The target is holo-[acyl-carrier-protein] synthase from a Marinimicrobia bacterium: MMFIGTDIVDVSRIDLLRKKYNLSFLCRVFSNNEINIVQKKDIKVRSIHYSGKFAAKEAAKKALMSAGLVNNIFFKNIEILNKYNGEPYIIINNNFNKDIIKDFKVSISHTNNYAIANTILQLV

The starting design is a 64-residue minibinder: GFIEEQRKEIVEKLFDLMENTTDVELNDKIIRVWREAQRVLDGEDDDAVREFIEEKVDRFIEEN

In silico complex, binder last:
Amino acid sequence: MMFIGTDIVDVSRIDLLRKKYNLSFLCRVFSNNEINIVQKKDIKVRSIHYSGKFAAKEAAKKALMSAGLVNNIFFKNIEILNKYNGEPYIIINNNFNKDIIKDFKVSISHTNNYAIANTILQLV
Amino acid sequence: GFIEEQRKEIVEKLFDLMENTTDVELNDKIIRVWREAQRVLDGEDDDAVREFIEEKVDRFIEEN
């Protein structure tokens, strides 16, 4: 069975949260690995890339909830990392039975103003 | 109060440093100092907080 999650994020909202709450926002939502990936990028595009990972986390959570695998999950436990070629991928760091997950894919796109992510969860 | 004010000031100083660098090793150090600061501040011991700020945070900012 396959489950889909989609989310769209306003980059200006993420930019505002970063400016207002700083490290408290970033470290609550993102893992150290995710922060390091984004912080390597040009300062001008960091809010865009944080927004992309935020949208991907929301989309992944929606797919997991649709599949009935979680009722709630912290965003920090849904890691959106990047392969060497830049392709995003999902790691779930939570105490549920991951053996029933066959595949979990994510795609992220953005403009200067919005980020969108789509996830596809495939169960065994 | 004192603890809340120091939490805000520490976060602002560390975030300023983080926003002005692309150095991954520095970013890792900043996050570690911030996490240590949260543990010290959560202990709500004013003397421990003063010592931590003077010996760790301020020195770290000066070095970077």

The site is mostly helical. On the target, Leu23, Cys27 and Ile35 offer nonpolar surface amid the polar Asn22, Asn32, Asn36 and Gln39 and the basic Arg18, Lys40 and Arg46. The binder meets them with its first two helices and the loop between. All structures and binding outcomes here are computed, not measured. Each candidate alters the working design, the best so far; changed residues are the binder's, and their partners are the target's.

The first candidate changes Glu19 to Asp and Asn20 to Ala in helix 1. Glu19 forms a salt bridge with Arg18 and a backbone hydrogen bond with Arg46, while Asn20 grazes Ile43. Predicted recognition is poorer than in the starting design, and no reliable pose emerges. Asp keeps the charge but may lack the reach.

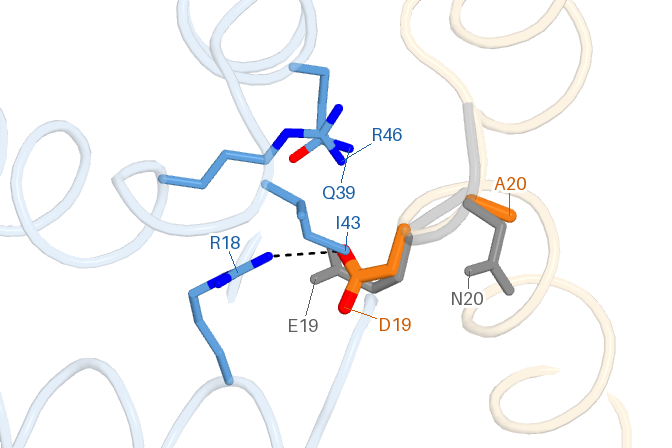
Glu19 to Asp and Asn20 to Ala near Arg18, Ile43 and Arg46, with old side chains gray, new ones orange and target residues blue. Here and below, any dashes link polar atoms that lie close in one sampled model; the discussion ignores those that don't recur across predictions.

Next come Asn20 to Tyr and, in helix 2, Arg35 to Ala. Arg35 hydrogen-bonds to Asn32 but lies near the like-charged Lys76. This variant is predicted to engage the target less strongly, with no settled pose. The hydrogen bond may be worth more than the repulsion costs, though Tyr20 could also be responsible.

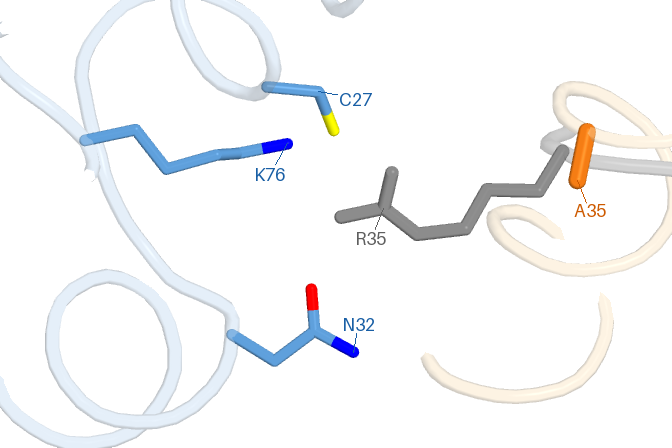
Arg35 to Ala near Asn32 and Lys76, overlaid on the working design's pose.

Phe15 to Gln, Thr22 to Asp and Ala48 to Glu span helix 1, the loop and helix 3. Phe15 rests against Asn22 and Thr22 against Lys40; Ala48 has no steady partner. Predicted binding drops, and the placement is uncertain. Losing the aromatic ring is one plausible cause.

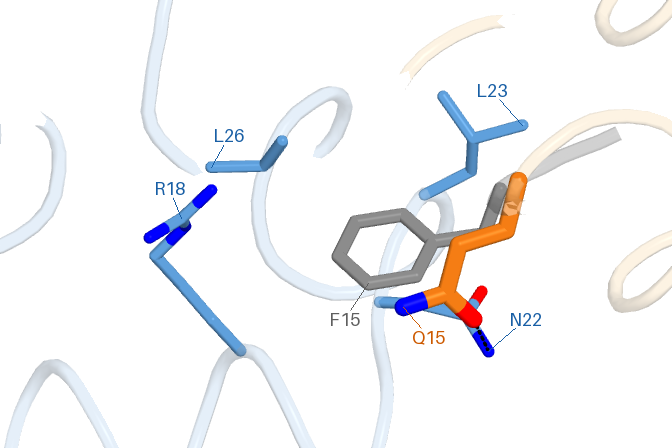
Phe15 to Gln near Arg18, Asn22 and Leu23.

Val11 to Pro and Glu12 to Asp change helix 1 where Val11 lies against Asn22 and Glu12 brushes it. Predicted recognition is greatly improved, and this becomes the working design. Pro11 makes only light contact, but Asp12 hydrogen-bonds to Asn22. Elsewhere, Phe15 gains Leu23 and Ile31 gains Cys27, while Met18 loses a backbone hydrogen bond with Gln39. The pair may seat the binder better on the nonpolar patch.

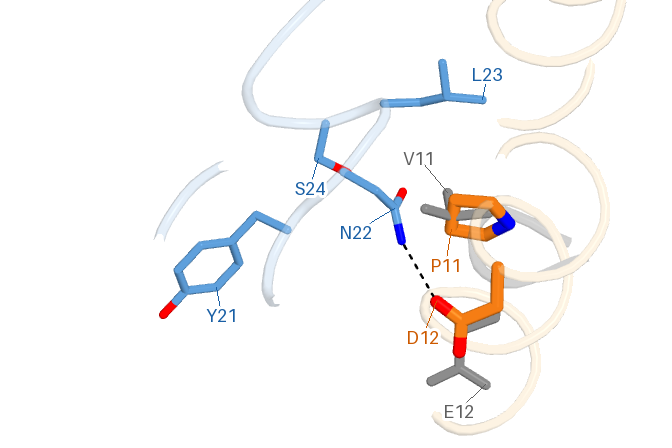
Val11 to Pro and Glu12 to Asp near Asn22 and Leu23.

Phe15 to Lys and Ile31 to Arg replace the ring on Asn22 and Leu23 and the helix 2 side chain on Cys27, Asn32 and Ile35. The variant is expected to engage far less strongly, and no dependable pose is found. Both changes bring positive charge to nonpolar surface on an already basic site, probably a costly combination.

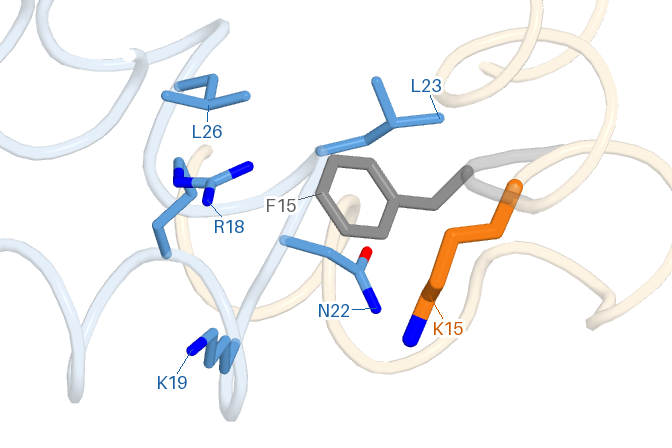
Phe15 to Lys near Arg18, Asn22 and Leu23, overlaid on the working design's pose.

Another candidate pairs Phe15 to Thr with Glu19 to Asn. In the working design, Glu19 bridges both Arg18 and Arg46 and hydrogen-bonds to Gln39. Predicted binding drops sharply. Thr15 hydrogen-bonds to Asn22 but leaves Leu23, and neutral Asn19 only skims the arginines. The new hydrogen bond apparently cannot repay the lost packing and salt bridges.

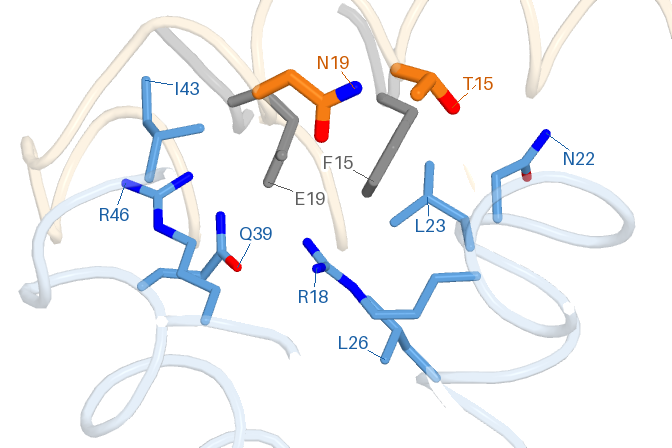
Phe15 to Thr and Glu19 to Asn near Arg18, Asn22, Leu23 and Arg46.

Met18 to Phe and Trp34 to Phe alter both helices. Met18 touches Leu23, Ile35 and Gln39; Trp34 covers Leu23, Ser24 and Cys27. Predicted recognition is poorer. Both new rings keep these partners, and Phe18 adds Leu26 and a backbone hydrogen bond with Gln39, but Phe15 loses Leu23. A rigid ring at 18 may displace its neighbor.

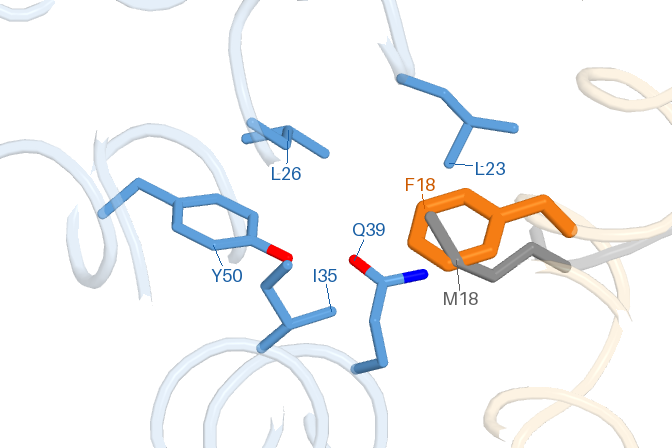
Met18 to Phe near Leu23, Leu26, Ile35 and Gln39.

Pro11 to Leu, Ile30 to Trp and Ile31 to Leu follow. Pro11 and Ile30 sit at the fringe of Leu23, while Ile31 lies against Cys27, Asn32 and Ile35. The variant is predicted to engage much less strongly and has no credible pose. Added bulk or altered branching may spoil the fit, though all three side chains remain hydrophobic.

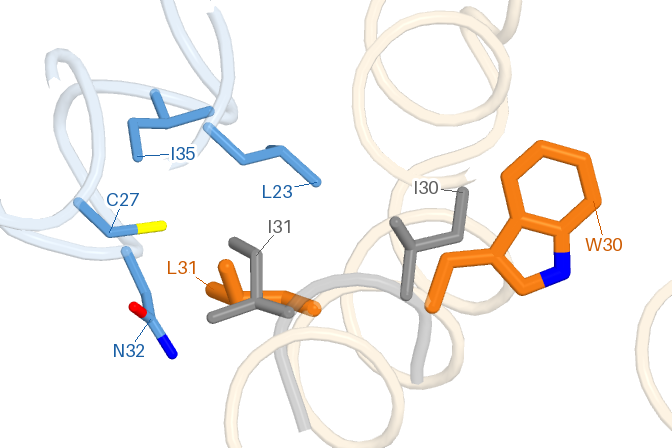
Ile30 to Trp and Ile31 to Leu near Leu23, Cys27 and Ile35, overlaid on the working design's pose.

Pro11 to Arg and Phe15 to His change two residues facing Asn22 and Leu23. Predicted binding falls steeply. Arg11 lies against Tyr21 and Asn22, His15 keeps only Asn22, and Ile31 leaves Cys27. A smaller, more polar ring seems ill suited to covering Leu23.

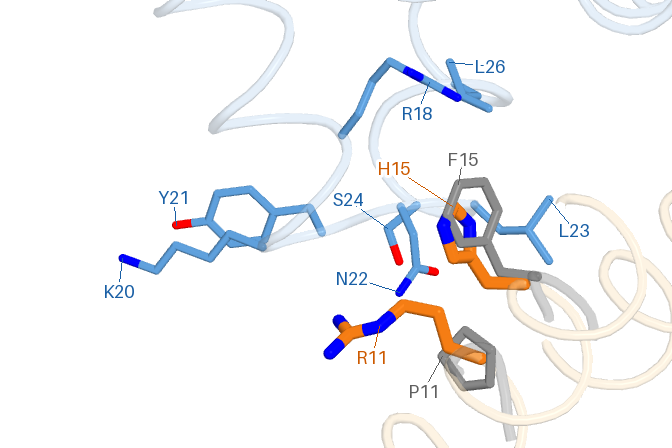
Pro11 to Arg and Phe15 to His near Tyr21, Asn22 and Leu23.

Leu14 to Val shortens a helix 1 contact with Leu23, and Glu19 to Arg reverses the charge facing Arg18 and Arg46. Predicted recognition is far poorer, with no trustworthy pose. Repulsion among the arginines is a likely contributor.

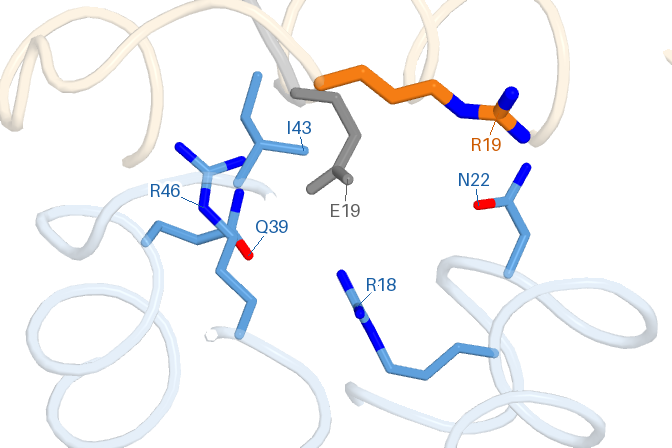
Glu19 to Arg near Arg18, Gln39 and Arg46.

Glu19 to Asp returns, now with Arg35 to Lys, preserving the charges that face the target's arginines and Asn32. The variant is modelled to engage less strongly. It adopts a different pose, with Asp19 hydrogen-bonded to Ser24 and Lys35 paired with Asp7. Charge alone seems insufficient to hold the original arrangement.

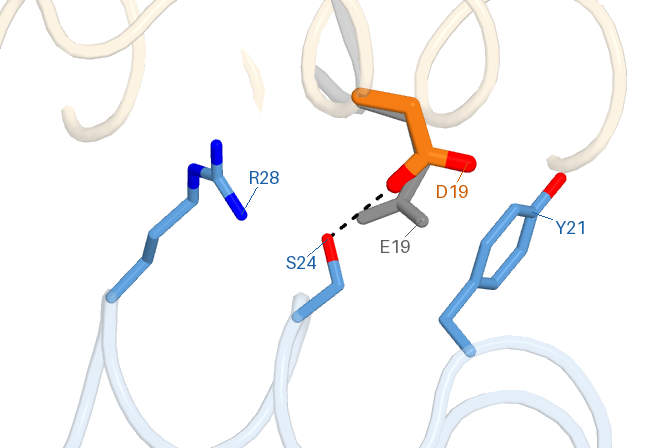
Glu19 to Asp near Tyr21, Ser24 and Arg28, with the earlier binder overlaid on the variant's pose.

Pro11 to Ala alters a light contact with Asn22 and Leu23, and Val24 to Leu enlarges a helix 2 residue resting on Asn36. Predicted binding drops. Leu24 also reaches Lys40, and Met18 regains its bond with Gln39, but Phe15 loses Leu23 and Ile31 loses Cys27. Gains at the rim may not offset looser central packing.

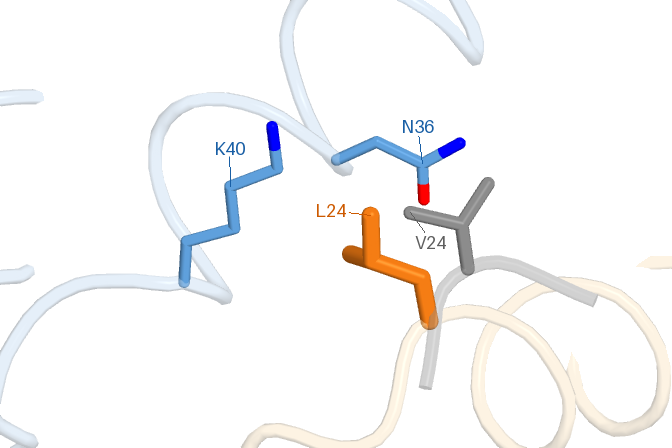
Val24 to Leu near Asn36 and Lys40.

Asp12 to His, Met18 to His and Thr22 to Tyr put rings in place of the hydrogen bond to Asn22, the packing around Leu23 and Ile35, and the loop contact with Lys40. Predicted recognition is much poorer, and the pose is unresolved. Polar His18 may suit its nonpolar partners badly, but the three effects cannot be separated.

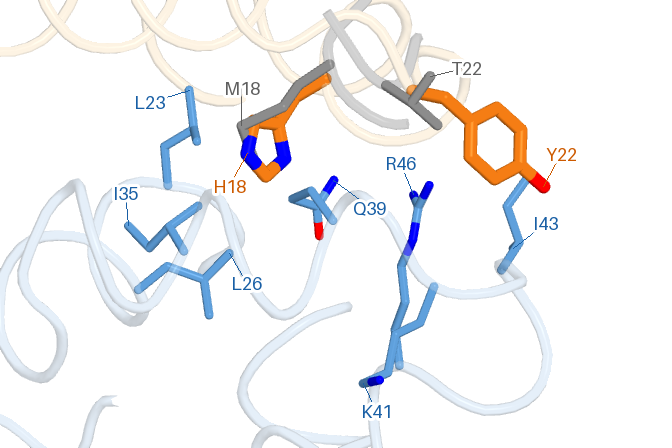
Met18 to His and Thr22 to Tyr near Leu23, Ile35 and Gln39.

Phe15 to Tyr and Trp34 to Tyr change the aromatic residues that share Leu23. This variant is predicted to engage more strongly and becomes the working design. Tyr15 keeps Asn22 and Leu23 and adds a hydrogen bond to Arg18. Tyr34 holds Leu23 and Cys27 but loses Ser24, and Ile31 leaves Cys27. The likely benefit is a hydroxyl added at 15 without sacrificing the ring.

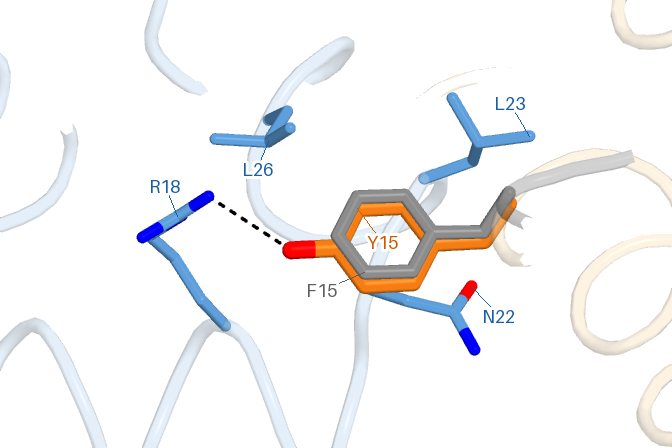
Phe15 to Tyr near Arg18, Asn22 and Leu23.

Pro11 to Thr, Met18 to Trp and Tyr34 to Trp all surround Leu23, with Met18 also bonded to Gln39 and Tyr34 touching Cys27. Predicted binding drops markedly. Thr11 stays peripheral, Trp18 reaches Leu26 and Ile35, and Trp34 recovers Ser24. However, the hydrogen bonds from Tyr15 to Arg18 and from Glu19 to Gln39 disappear. As with Phe, a ring at 18 may disturb its neighbors.

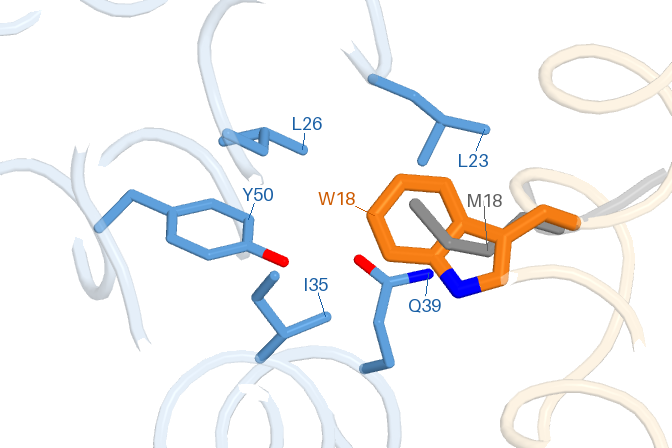
Met18 to Trp near Leu23, Leu26, Ile35 and Gln39.

Tyr34 to Trp appears again, with Pro11 to Ser and Asp12 to Gln. Tyr34 covers Leu23 and Cys27, Pro11 grazes Asn22 and Leu23, and Asp12 hydrogen-bonds to Asn22. Predicted recognition is improved, and all three changes are carried forward. Ser11 and Gln12 touch only lightly, while Trp34 regains Ser24. The broader ring may help, and the Asp12 hydrogen bond appears dispensable here.

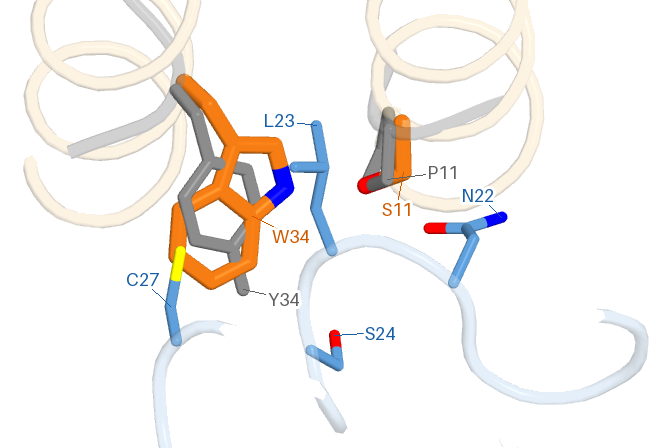
Pro11 to Ser and Tyr34 to Trp near Asn22, Leu23, Ser24 and Cys27.

Glu19 to Gln removes the charge between Arg18 and Arg46, and Trp34 to Met removes the ring over Leu23, Ser24 and Cys27. The variant is expected to engage far less strongly. Met34 keeps those partners, but Gln19 makes only a hydrogen bond to Arg46. Ser11 gains hydrogen bonds, while Thr22 loses Lys40 and Val24 loses Asn36. Since Gln matches Glu in length, the missing charge is a likely cause.

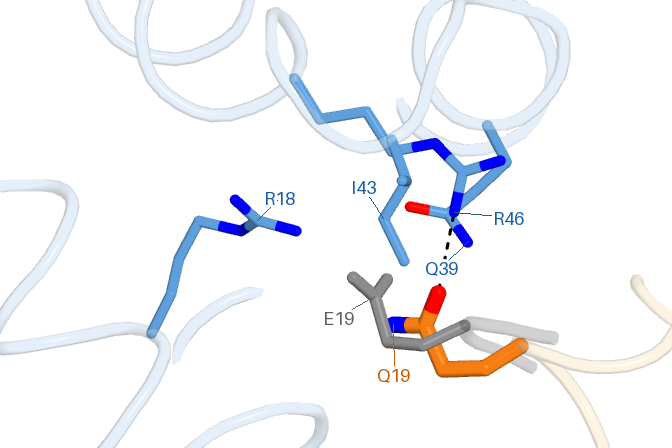
Glu19 to Gln near Arg18, Gln39 and Arg46.

Leu14 to Trp, Met18 to Leu and Thr22 to Gln alter a glancing contact with Leu23, the packing on Leu23, Ile35 and Gln39, and the loop contact with Lys40. Predicted binding falls greatly, and no convincing pose remains. Crowding around Leu23 is possible, but there are no contacts to confirm it.

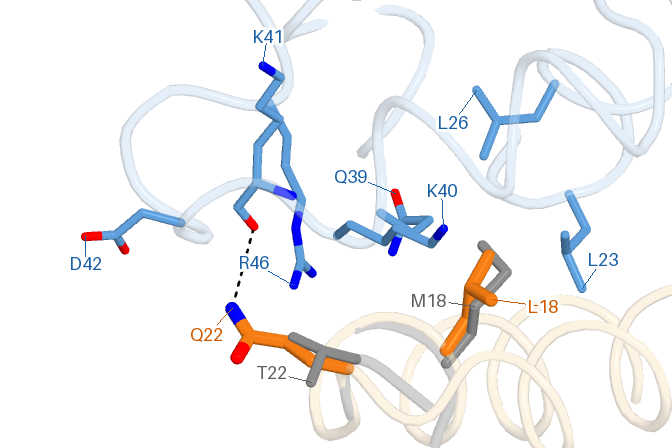
Met18 to Leu and Thr22 to Gln near Leu23, Gln39 and Lys40.

The best design overall carries Ser11, Gln12 and Tyr15, with the original Trp34 restored: GFIEEQRKEISQKLYDLMENTTDVELNDKIIRVWREAQRVLDGEDDDAVREFIEEKVDRFIEEN

Its modelled interface is confident, and it is predicted to bind far better than the starting design.

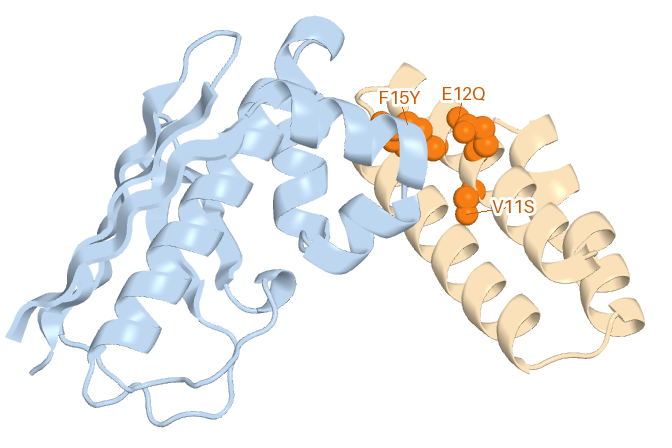
The final complex, with the target pale blue, the binder pale orange and side chains that differ from the start as orange spheres.

Against this target, the predictions favor nonpolar cover for Leu23, Cys27 and Ile35, supplied by flexible Met18, branched Ile31 and broad Trp34. Position 15 does best with Tyr, which packs on Asn22, Leu23 and Leu26 while hydrogen-bonding to Arg18. Position 19 calls for both the charge and the reach of Glu to bridge Arg18 and Arg46. At the rim, the binder's Thr22 and Val24 rest on the target's Lys40, and its Asp28 and Arg35 hydrogen-bond to Asn36 and Asn32. Positions 11 and 12 need only light contact.

The predictions discourage shortening, neutralizing or reversing Glu19, putting rings at 18, replacing the ring at 15 with a smaller polar group, and placing positive charge on the nonpolar patch. Because every candidate combines changes, these preferences are inferences from recurring patterns.